The starting design is a helical minibinder of 76 residues, modelled against a TfoX/Sxy family protein from a Chloroflexota bacterium.

Target: MDRPSVSEAARRAYDTIADRLVADGAARGQMMGMPTLYIGGKAFVGLFGDAMVFKLDGDAHTDALGLPGAALFDPSGRGRPMKAWVQVPLQAASGWPQLADEALLTARTSPASRSSRATR

Starting design: SKEEEVERYLRIIAGGFGGRNPFQIAQEVYDRFPNEEIEERFRQELVESIMKKYGFSRKQAEKDVKTMFDMIEEDQ

Predicted starting complex, target first:
């Protein structure tokens, strides 16, 4: 009797999305064991526990934050969230495919214009 | 002193992150130590410790460390 755990359900939904985005030019990878998608060498989507995280801007960012259980991605758990990254839990996974498409669009329209680290 | 804090963080990293995840360490050192030469020391130590703790290849550990700092930097 194989009934998927919550993590297995989240991973399966992520993998379906990842396959589609890789067919559209993204690359699969990981970051510290977190499954992660890259475009142009830059991370833009990931699977964090049983939630997906999306790098977004504009209306997509606002809309994602409005989903049930959504919050800014805080990988440390110490109140230093990533401003551009929205964590969307499995309970709102019906929204994941569209958010992934929007994250890919965001990543493609934000050229890699990083000059140096001296901006801090 | 600043150098004492740098050495403390290097020891935390070398010892397996002191109960923090590597992303947390990257955020903390990025926030506290804006000097690029100091940051490079932390990046190198993170690579070694990730290889040691998680069994990653050097290439994968280097990519992970780069990705963490890129994400932090791009997020301002």
């Amino acid at each position: 009797m194989d009934r998927p755990s919550v993590s297995e359900a989240a991973r399966r939904a992520y993998d379906t999305i990842a396959d589609r985005l890789v067919a559209d030019g993204a690359a699969r990878g990981q970051m510290m064991g977190m499954p992660t998608l890259y475009i142009g060498g830059k991370a833009f989507v990931g699977l964090f526990g049983d939630a997906m995280v999306f790098k977004l801007d504009g209306d997509a960012h606002t809309d994602a934050l409005g989903l049930p259980g959504a919050a800014l991605f805080d990988p440390s758990g110490r109140g230093r969230p990533m401003k551009a990254w929205v964590q969307v839990p499995l309970q709102a996974a019906s929204g994941w495919p569209q958010l992934a498409d929007e994250a890919l669009l965001t990543a493609r329209t934000s050229p890699a214009s990083r000059s140096s680290r001296a901006t801090r | 002193s600043k150098e004492e804090e740098v050495e403390r963080y290097l020891r935390i990293i070398a010892g397996g992150f002191g109960g923090r995840n590597p992303f947390q360490i990257a955020q903390e050192v990025y926030d506290r130590f804006p000097n690029e030469e100091i940051e490079e020391r932390f990046r190198q130590e993170l690579v070694e410790s990730i290889m040691k703790k998680y069994g990653f290849s050097r290439k994968q550990a280097e990519k992970d460390v780069k990705t963490m700092f890129d994400m932090i930097e791009e997020d301002q």

Binder residues P22, I50, Y54, F56 and D64 gather around target M32, while binder F23, T67 and M71 lie against target M31. Around this largely nonpolar patch, acidic binder side chains form salt bridges with target K42, K55, R80 and R117.

All structures and all gains or losses in binding here are computed, with no experiment to confirm them. Mutations are always in the binder, and each design is built from and compared with the reference, the best design so far.

Problem: Binder P22 rests on target M32, and binder M71, in helix 4, on target M31 and W85. What do P22W and M71L do together?

Solution: The design is predicted to bind more weakly. Both new side chains keep the same partners, though binder E74 no longer lies snugly against target K42. A bulky tryptophan or a branched leucine may fit less well, but their effects cannot be separated.

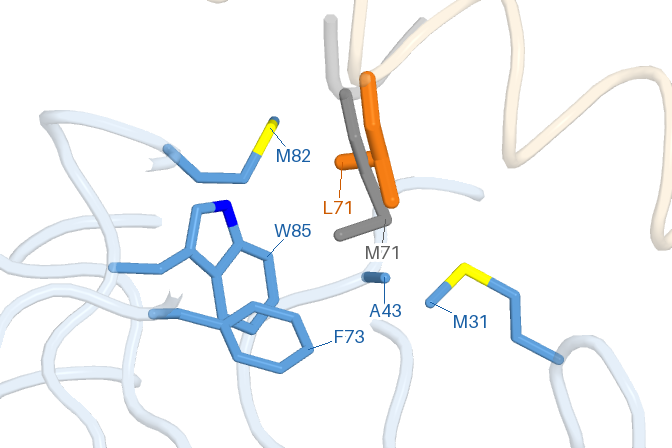
M71L beside target M31, M82 and W85, with the old side chain gray, the new one orange and target residues blue. Here and below, any dashes link polar atoms that lie close in one sampled model; the text goes by what most predictions agree on, which may be fewer bonds.

Problem: Binder P34, in a loop, touches target R120, while binder F42, in helix 3, has no steady target contact. How does a design with P34E and F42L fare?

Solution: It is predicted to bind more tightly and becomes the reference, carrying both mutations forward. E34 only grazes target R117, and L42 stays out of contact. Added negative charge may suit the target's arginine-rich tail, but the contacts do not explain the gain.

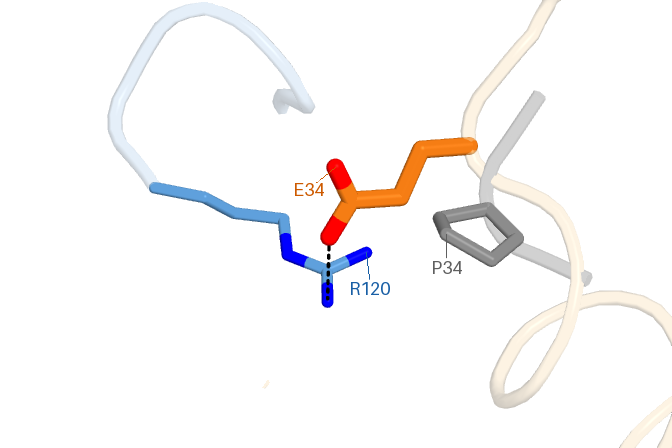
P34E with target R120.

Problem: In helix 2 of this reference, P22 meets target M32 and Y30 leans on target R117. What follows from P22Y and Y30E?

Solution: Weaker binding is predicted. Y22 still meets target M32, but E30 finds no lasting partner. Binder F23 and M71 gain neighbors, while binder E39 loses its salt bridge to target R117 and binder D75 its hydrogen bond to target A84. The losses plausibly outweigh the added packing.

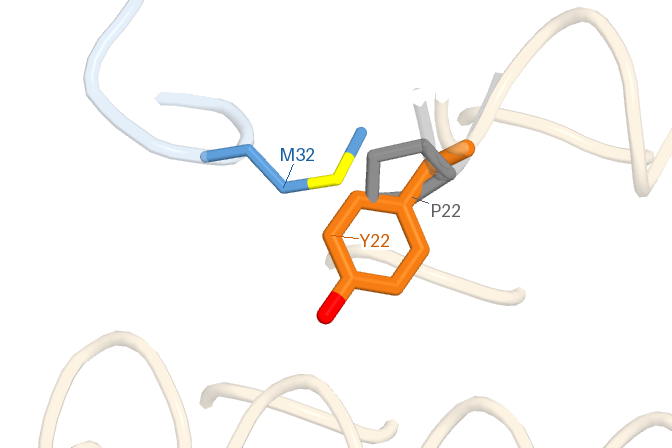
P22Y next to target M32.

Problem: The binder's loop residue N21 hydrogen-bonds to the backbone of target P75, and its M71 sits against target M31 and W85. What happens with N21Q and M71L?

Solution: This design is predicted to bind much more weakly. L71 keeps its partners, but Q21 makes only glancing contacts, and binder E74 loses its salt bridge to target K42. Glutamine's extra carbon may carry the amide out of hydrogen-bonding position, though M71L could share the blame.

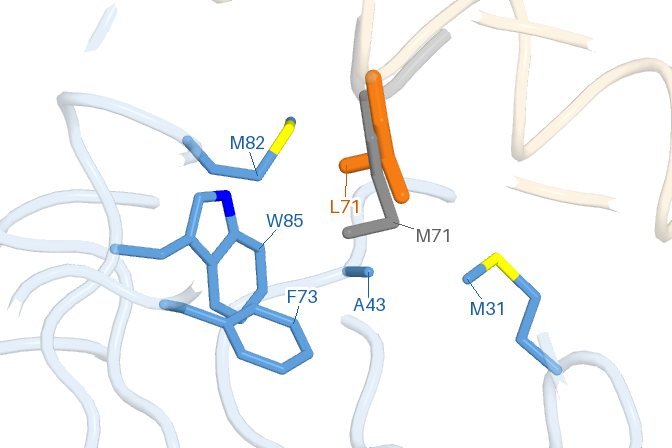
M71L among target M31, F73, M82 and W85.

Problem: Binder N21 bonds to the backbone of target P75, and binder F23, in helix 2, nestles among target M31, P75 and M82. What is the effect of N21R with F23M?

Solution: Predicted binding is far weaker. R21 brushes target P75 without the hydrogen bond, and M23 reaches target P75 and M82 but not M31. The short amide and the broad aromatic ring probably match this surface better than longer, flexible chains.

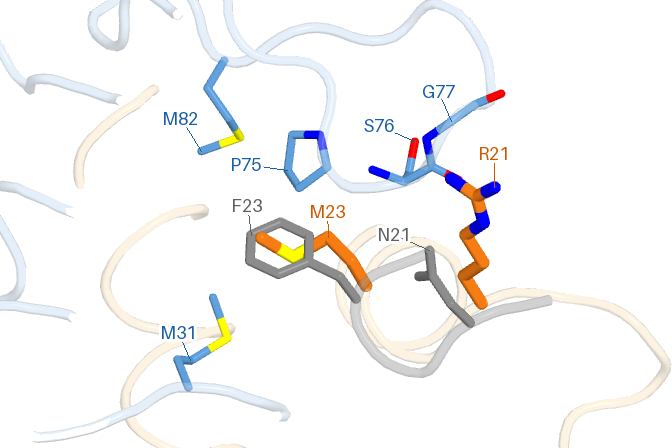
F23M and N21R with target M31, P75, S76 and M82.

Problem: Binder F23 contacts target M31, P75 and M82, and binder D31, further along helix 2, forms a salt bridge with target R80. How do F23L and D31S change things?

Solution: The pair is predicted to weaken binding greatly. L23 retains only target P75, and S31 hardly reaches target R80. Binder Q27 also loses a hydrogen bond to target S76. Leucine seems too small to span the ring's site, and neutral serine cannot replace a charge pair.

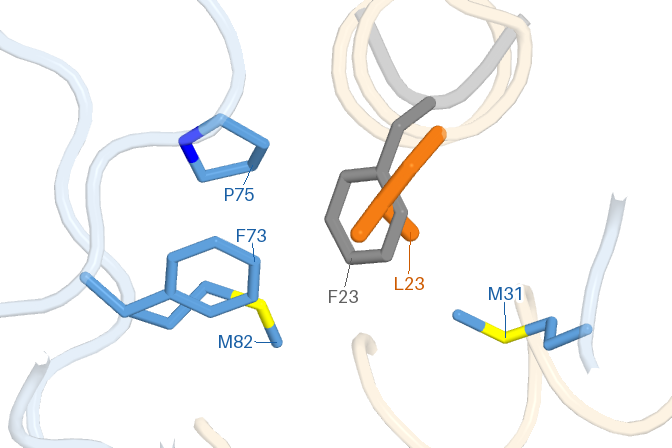
F23L near target M31, F73, P75 and M82.

Problem: Binder E39, in helix 3, pairs with target R117, and binder E74, in helix 4, with target K42 and K55. What comes of E39L and E74I?

Solution: The design is predicted to bind far more weakly. L39 has no stable partner, and I74 merely skims the target lysines. The likely cause is the loss of salt bridges with little nonpolar packing in return.

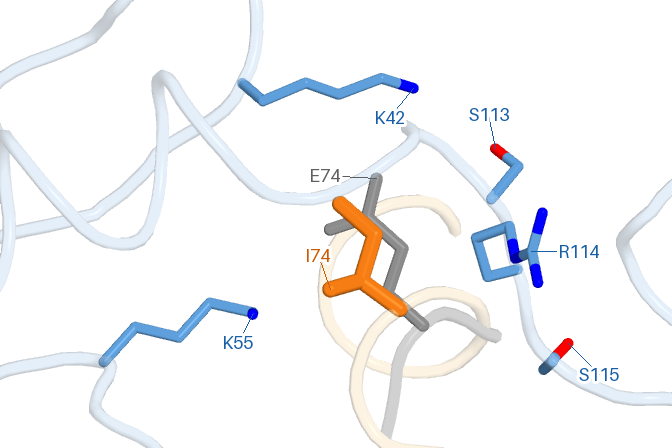
E74I with target K42, K55 and R114.

Problem: Binder E74 bridges target K42 and K55. Its neighbor D75 lies against target M82 and K83 and hydrogen-bonds to the backbone of target K83 and A84. What do E74T and D75Y bring?

Solution: Binding is predicted to weaken, and the pose shifts. T74 now touches target A84, while Y75 settles on another patch, including target K55, D57, T106 and A107. This broad new contact apparently fails to repay the lost salt bridges and backbone bonds.

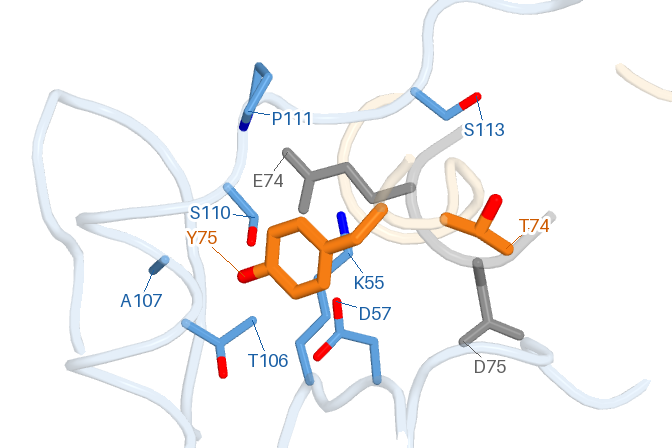
D75Y and E74T near target K55, D57, T106 and A107, with the old binder laid onto the new pose.

Problem: Binder Q27, in helix 2, hydrogen-bonds to target S76 and the backbone of target R80, while binder E74 pairs with target K42 and K55. Where do Q27Y and E74Y lead?

Solution: The result is predicted to bind more weakly. Y27 lies along target R80 and M82, and Y74 against target K55, A84, S113 and R114. Both rings find surface to cover, but the polar bonds they replace were probably worth more.

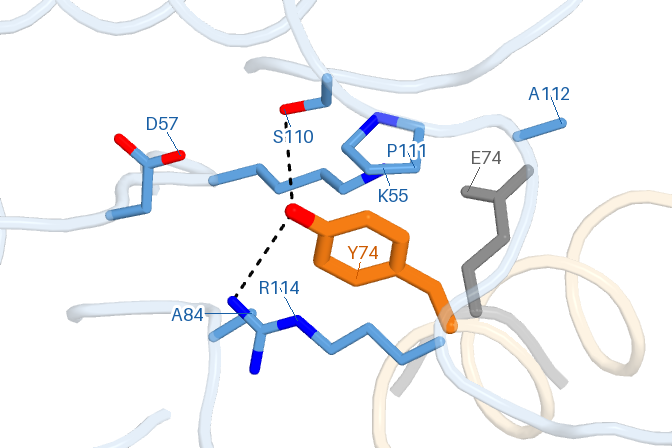
E74Y beside target K55, A84 and R114.

Problem: In binder helix 4, Q60 just grazes target Q30, and M71 contacts target M31 and W85. How does the design respond to Q60N and M71V?

Solution: Much weaker binding is predicted. N60 has no steady contact, and V71 keeps target W85 but loses target M31. Since binder Q60 touched so little, valine's short reach is the likelier cause.

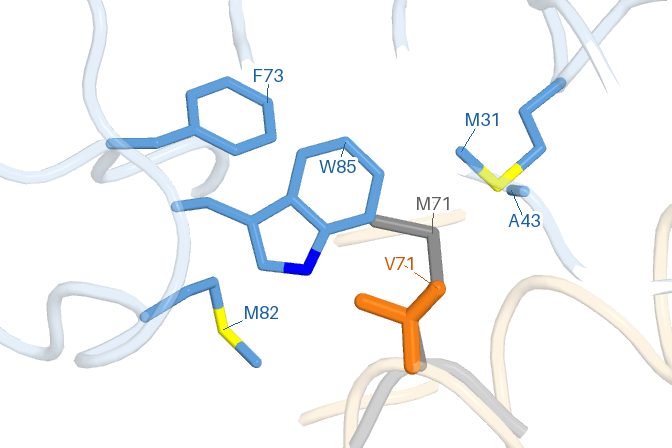
M71V with target M31, F73 and W85.

Problem: In binder helix 3, E39 forms a salt bridge with target R117 and I50 helps enclose target M32. What results from E39D and I50N?

Solution: The design is predicted to bind much more weakly, in a shifted pose. D39 loses the bridge, and although N50 still touches target M32, binder F56 no longer does. Aspartate may be too short and asparagine too polar for these sites. A new salt bridge from binder E28 to target R78 apparently does not compensate.

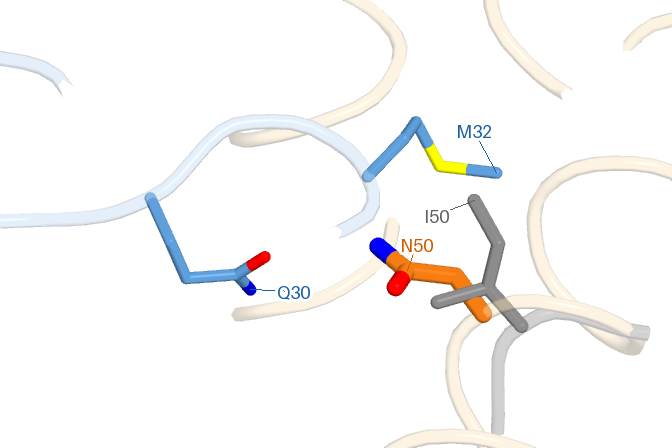
I50N near target Q30 and M32, with the old binder laid onto the new pose.

Problem: Binder D70 and E74, a turn apart in helix 4, both pair with target K42, and E74 also reaches target K55. What about D70Q with E74H?

Solution: Predicted binding falls sharply. Q70 only brushes target G41 and K42, and H74 rests on target K42 without a salt bridge. Polarity alone seems a poor substitute for negative charge beside these lysines.

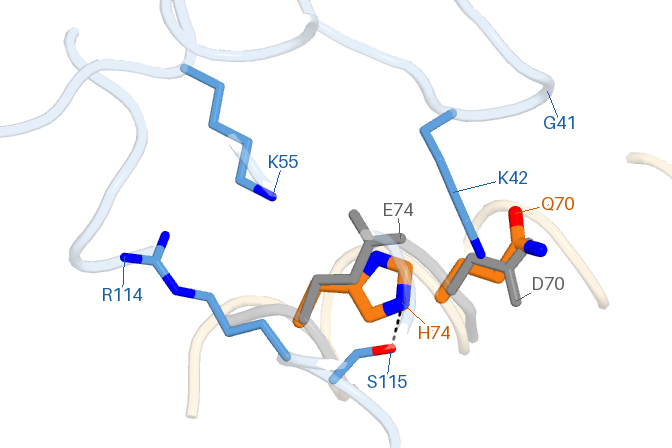
E74H and D70Q with target G41, K42 and K55.

Problem: Neither binder N35, in a loop, nor binder K53, in helix 3, touches the target consistently. What do N35D and K53F do?

Solution: The design is predicted to bind more tightly, and both mutations pass into the new reference. Neither new residue makes a steady contact, but binder E39 gains a salt bridge to target R120. A more negative binder may suit the target's basic tail, though any such explanation is indirect.

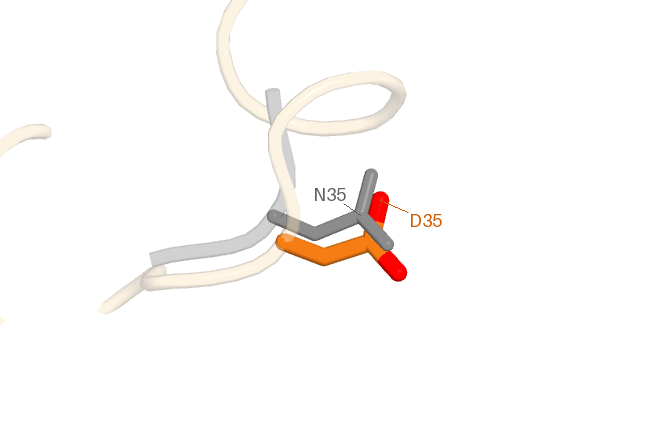
N35D, with no target residue close enough to be drawn.

Problem: Binder D70 pairs with target K42, and binder D75 holds the backbone of target K83 and A84. How do D70K and D75G turn out?

Solution: Far weaker binding is predicted. The binder cannot be placed reliably, so its new contacts are unknown. Lysine might repel target K42, and glycine both removes a hydrogen-bonding side chain and may loosen the helix end.

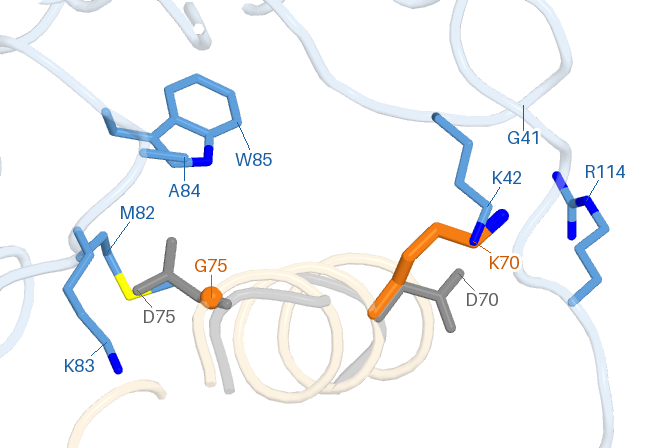
D75G and D70K near target K42, K83 and A84, with the variant laid onto the earlier design's pose.

Problem: Binder Y9, in helix 1, has no lasting target contact. Binder Q24, in helix 2, lies against target S76 and R78 and hydrogen-bonds to the latter. What is the effect of Y9W and Q24E?

Solution: Tighter binding is predicted, and this design becomes the reference. W9 remains out of contact. E24 keeps the packing and forms a salt bridge with target R78, while binder E28 gains one with target R80. Adding charge without changing shape probably explains the gain, although Y9W may contribute.

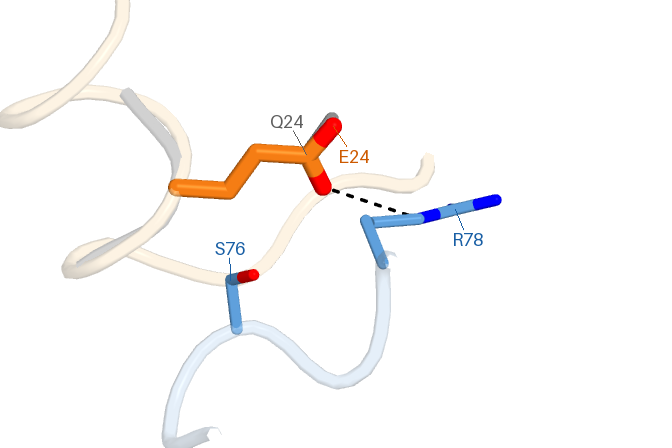
Q24E beside target S76 and R78.

Problem: Binder E28, in helix 2, now pairs with target R80, and binder D75 still bonds to the backbone of target K83 and A84. What follows from E28Q and D75L?

Solution: The design is predicted to bind far more weakly, with no trustworthy pose from which to read contacts. Glutamine cannot form a salt bridge and leucine's side chain cannot accept hydrogen bonds, so either loss may matter.

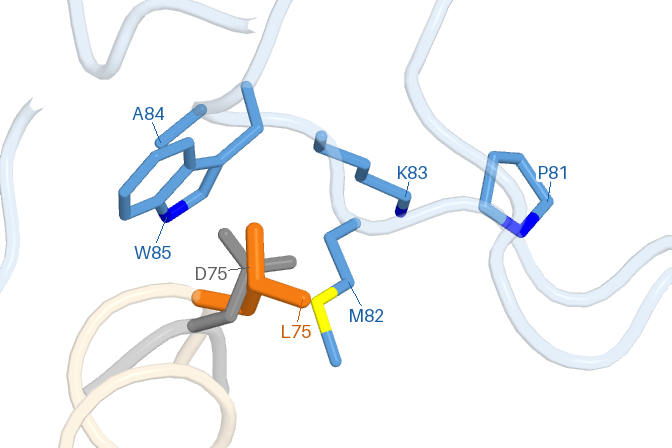
D75L with target M82, K83 and A84.

Problem: The binder's loop residue R20 lightly touches target R78, and its D31 pairs with target R80. How do R20Q and D31Y fare?

Solution: They are predicted to make binding much weaker. Neither Q20 nor Y31 holds a target contact, and the backbone of binder G19 loses its hydrogen bond to target R78. Losing that bond and the salt bridge probably loosens the hold on this target loop.

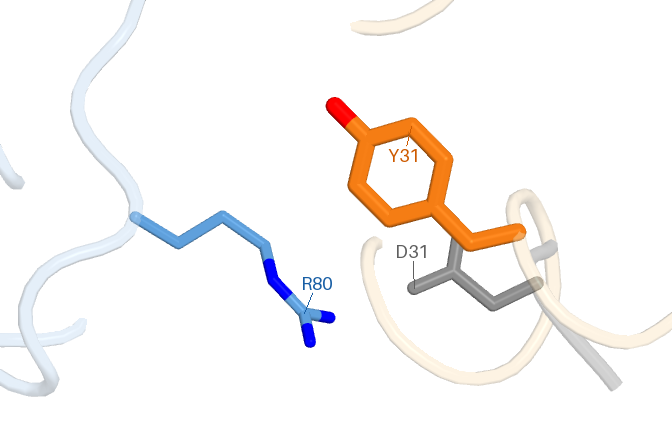
D31Y with target R80.

The best design overall carries Y9W, Q24E, P34E, N35D, F42L and K53F. It is predicted to bind far more tightly than the starting design, and its interface is modelled with confidence.

Final design: SKEEEVERWLRIIAGGFGGRNPFEIAQEVYDRFEDEEIEERLRQELVESIMKFYGFSRKQAEKDVKTMFDMIEEDQ

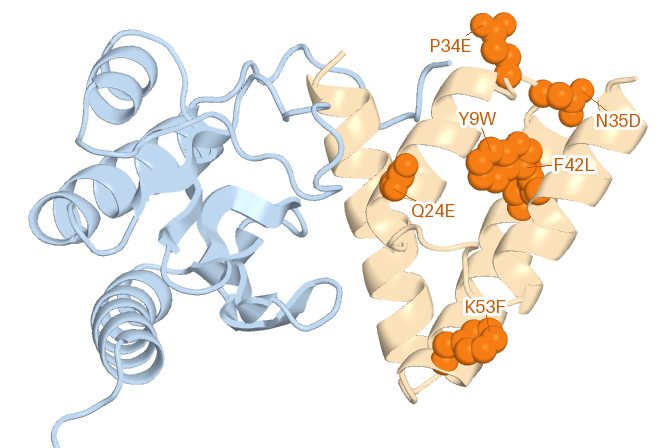
The whole final complex, with the target pale blue, the binder pale orange and side chains that differ from the start as orange spheres.

Against this target, the predictions favor a closely fitted nonpolar center ringed by acids, although paired mutations leave each position's share uncertain. At the center, they favor an aromatic binder F23 spanning target M31, P75 and M82, and a long, unbranched binder M71 reaching target M31 and W85. Binder P22, I50, Y54 and F56 supply a nonpolar enclosure for target M32.

Around the rim, the favored binder has E24 facing target R78, E28 and D31 facing target R80, D70 and E74 at the target's K42 and K55 patch, and E39 reaching the basic tail. Binder N21, Q27 and D75 need polar side chains that can hydrogen-bond to the target backbone. Extra negative charge in the binder loop at positions 34 and 35 may also help.

The predictions argue against trading the rim acids for neutral, hydrophobic or positive residues, placing large rings at binder position 22, lengthening binder N21, or making the central side chains smaller or more polar. More contact surface is not expected to help when it costs a well-placed salt bridge or hydrogen bond.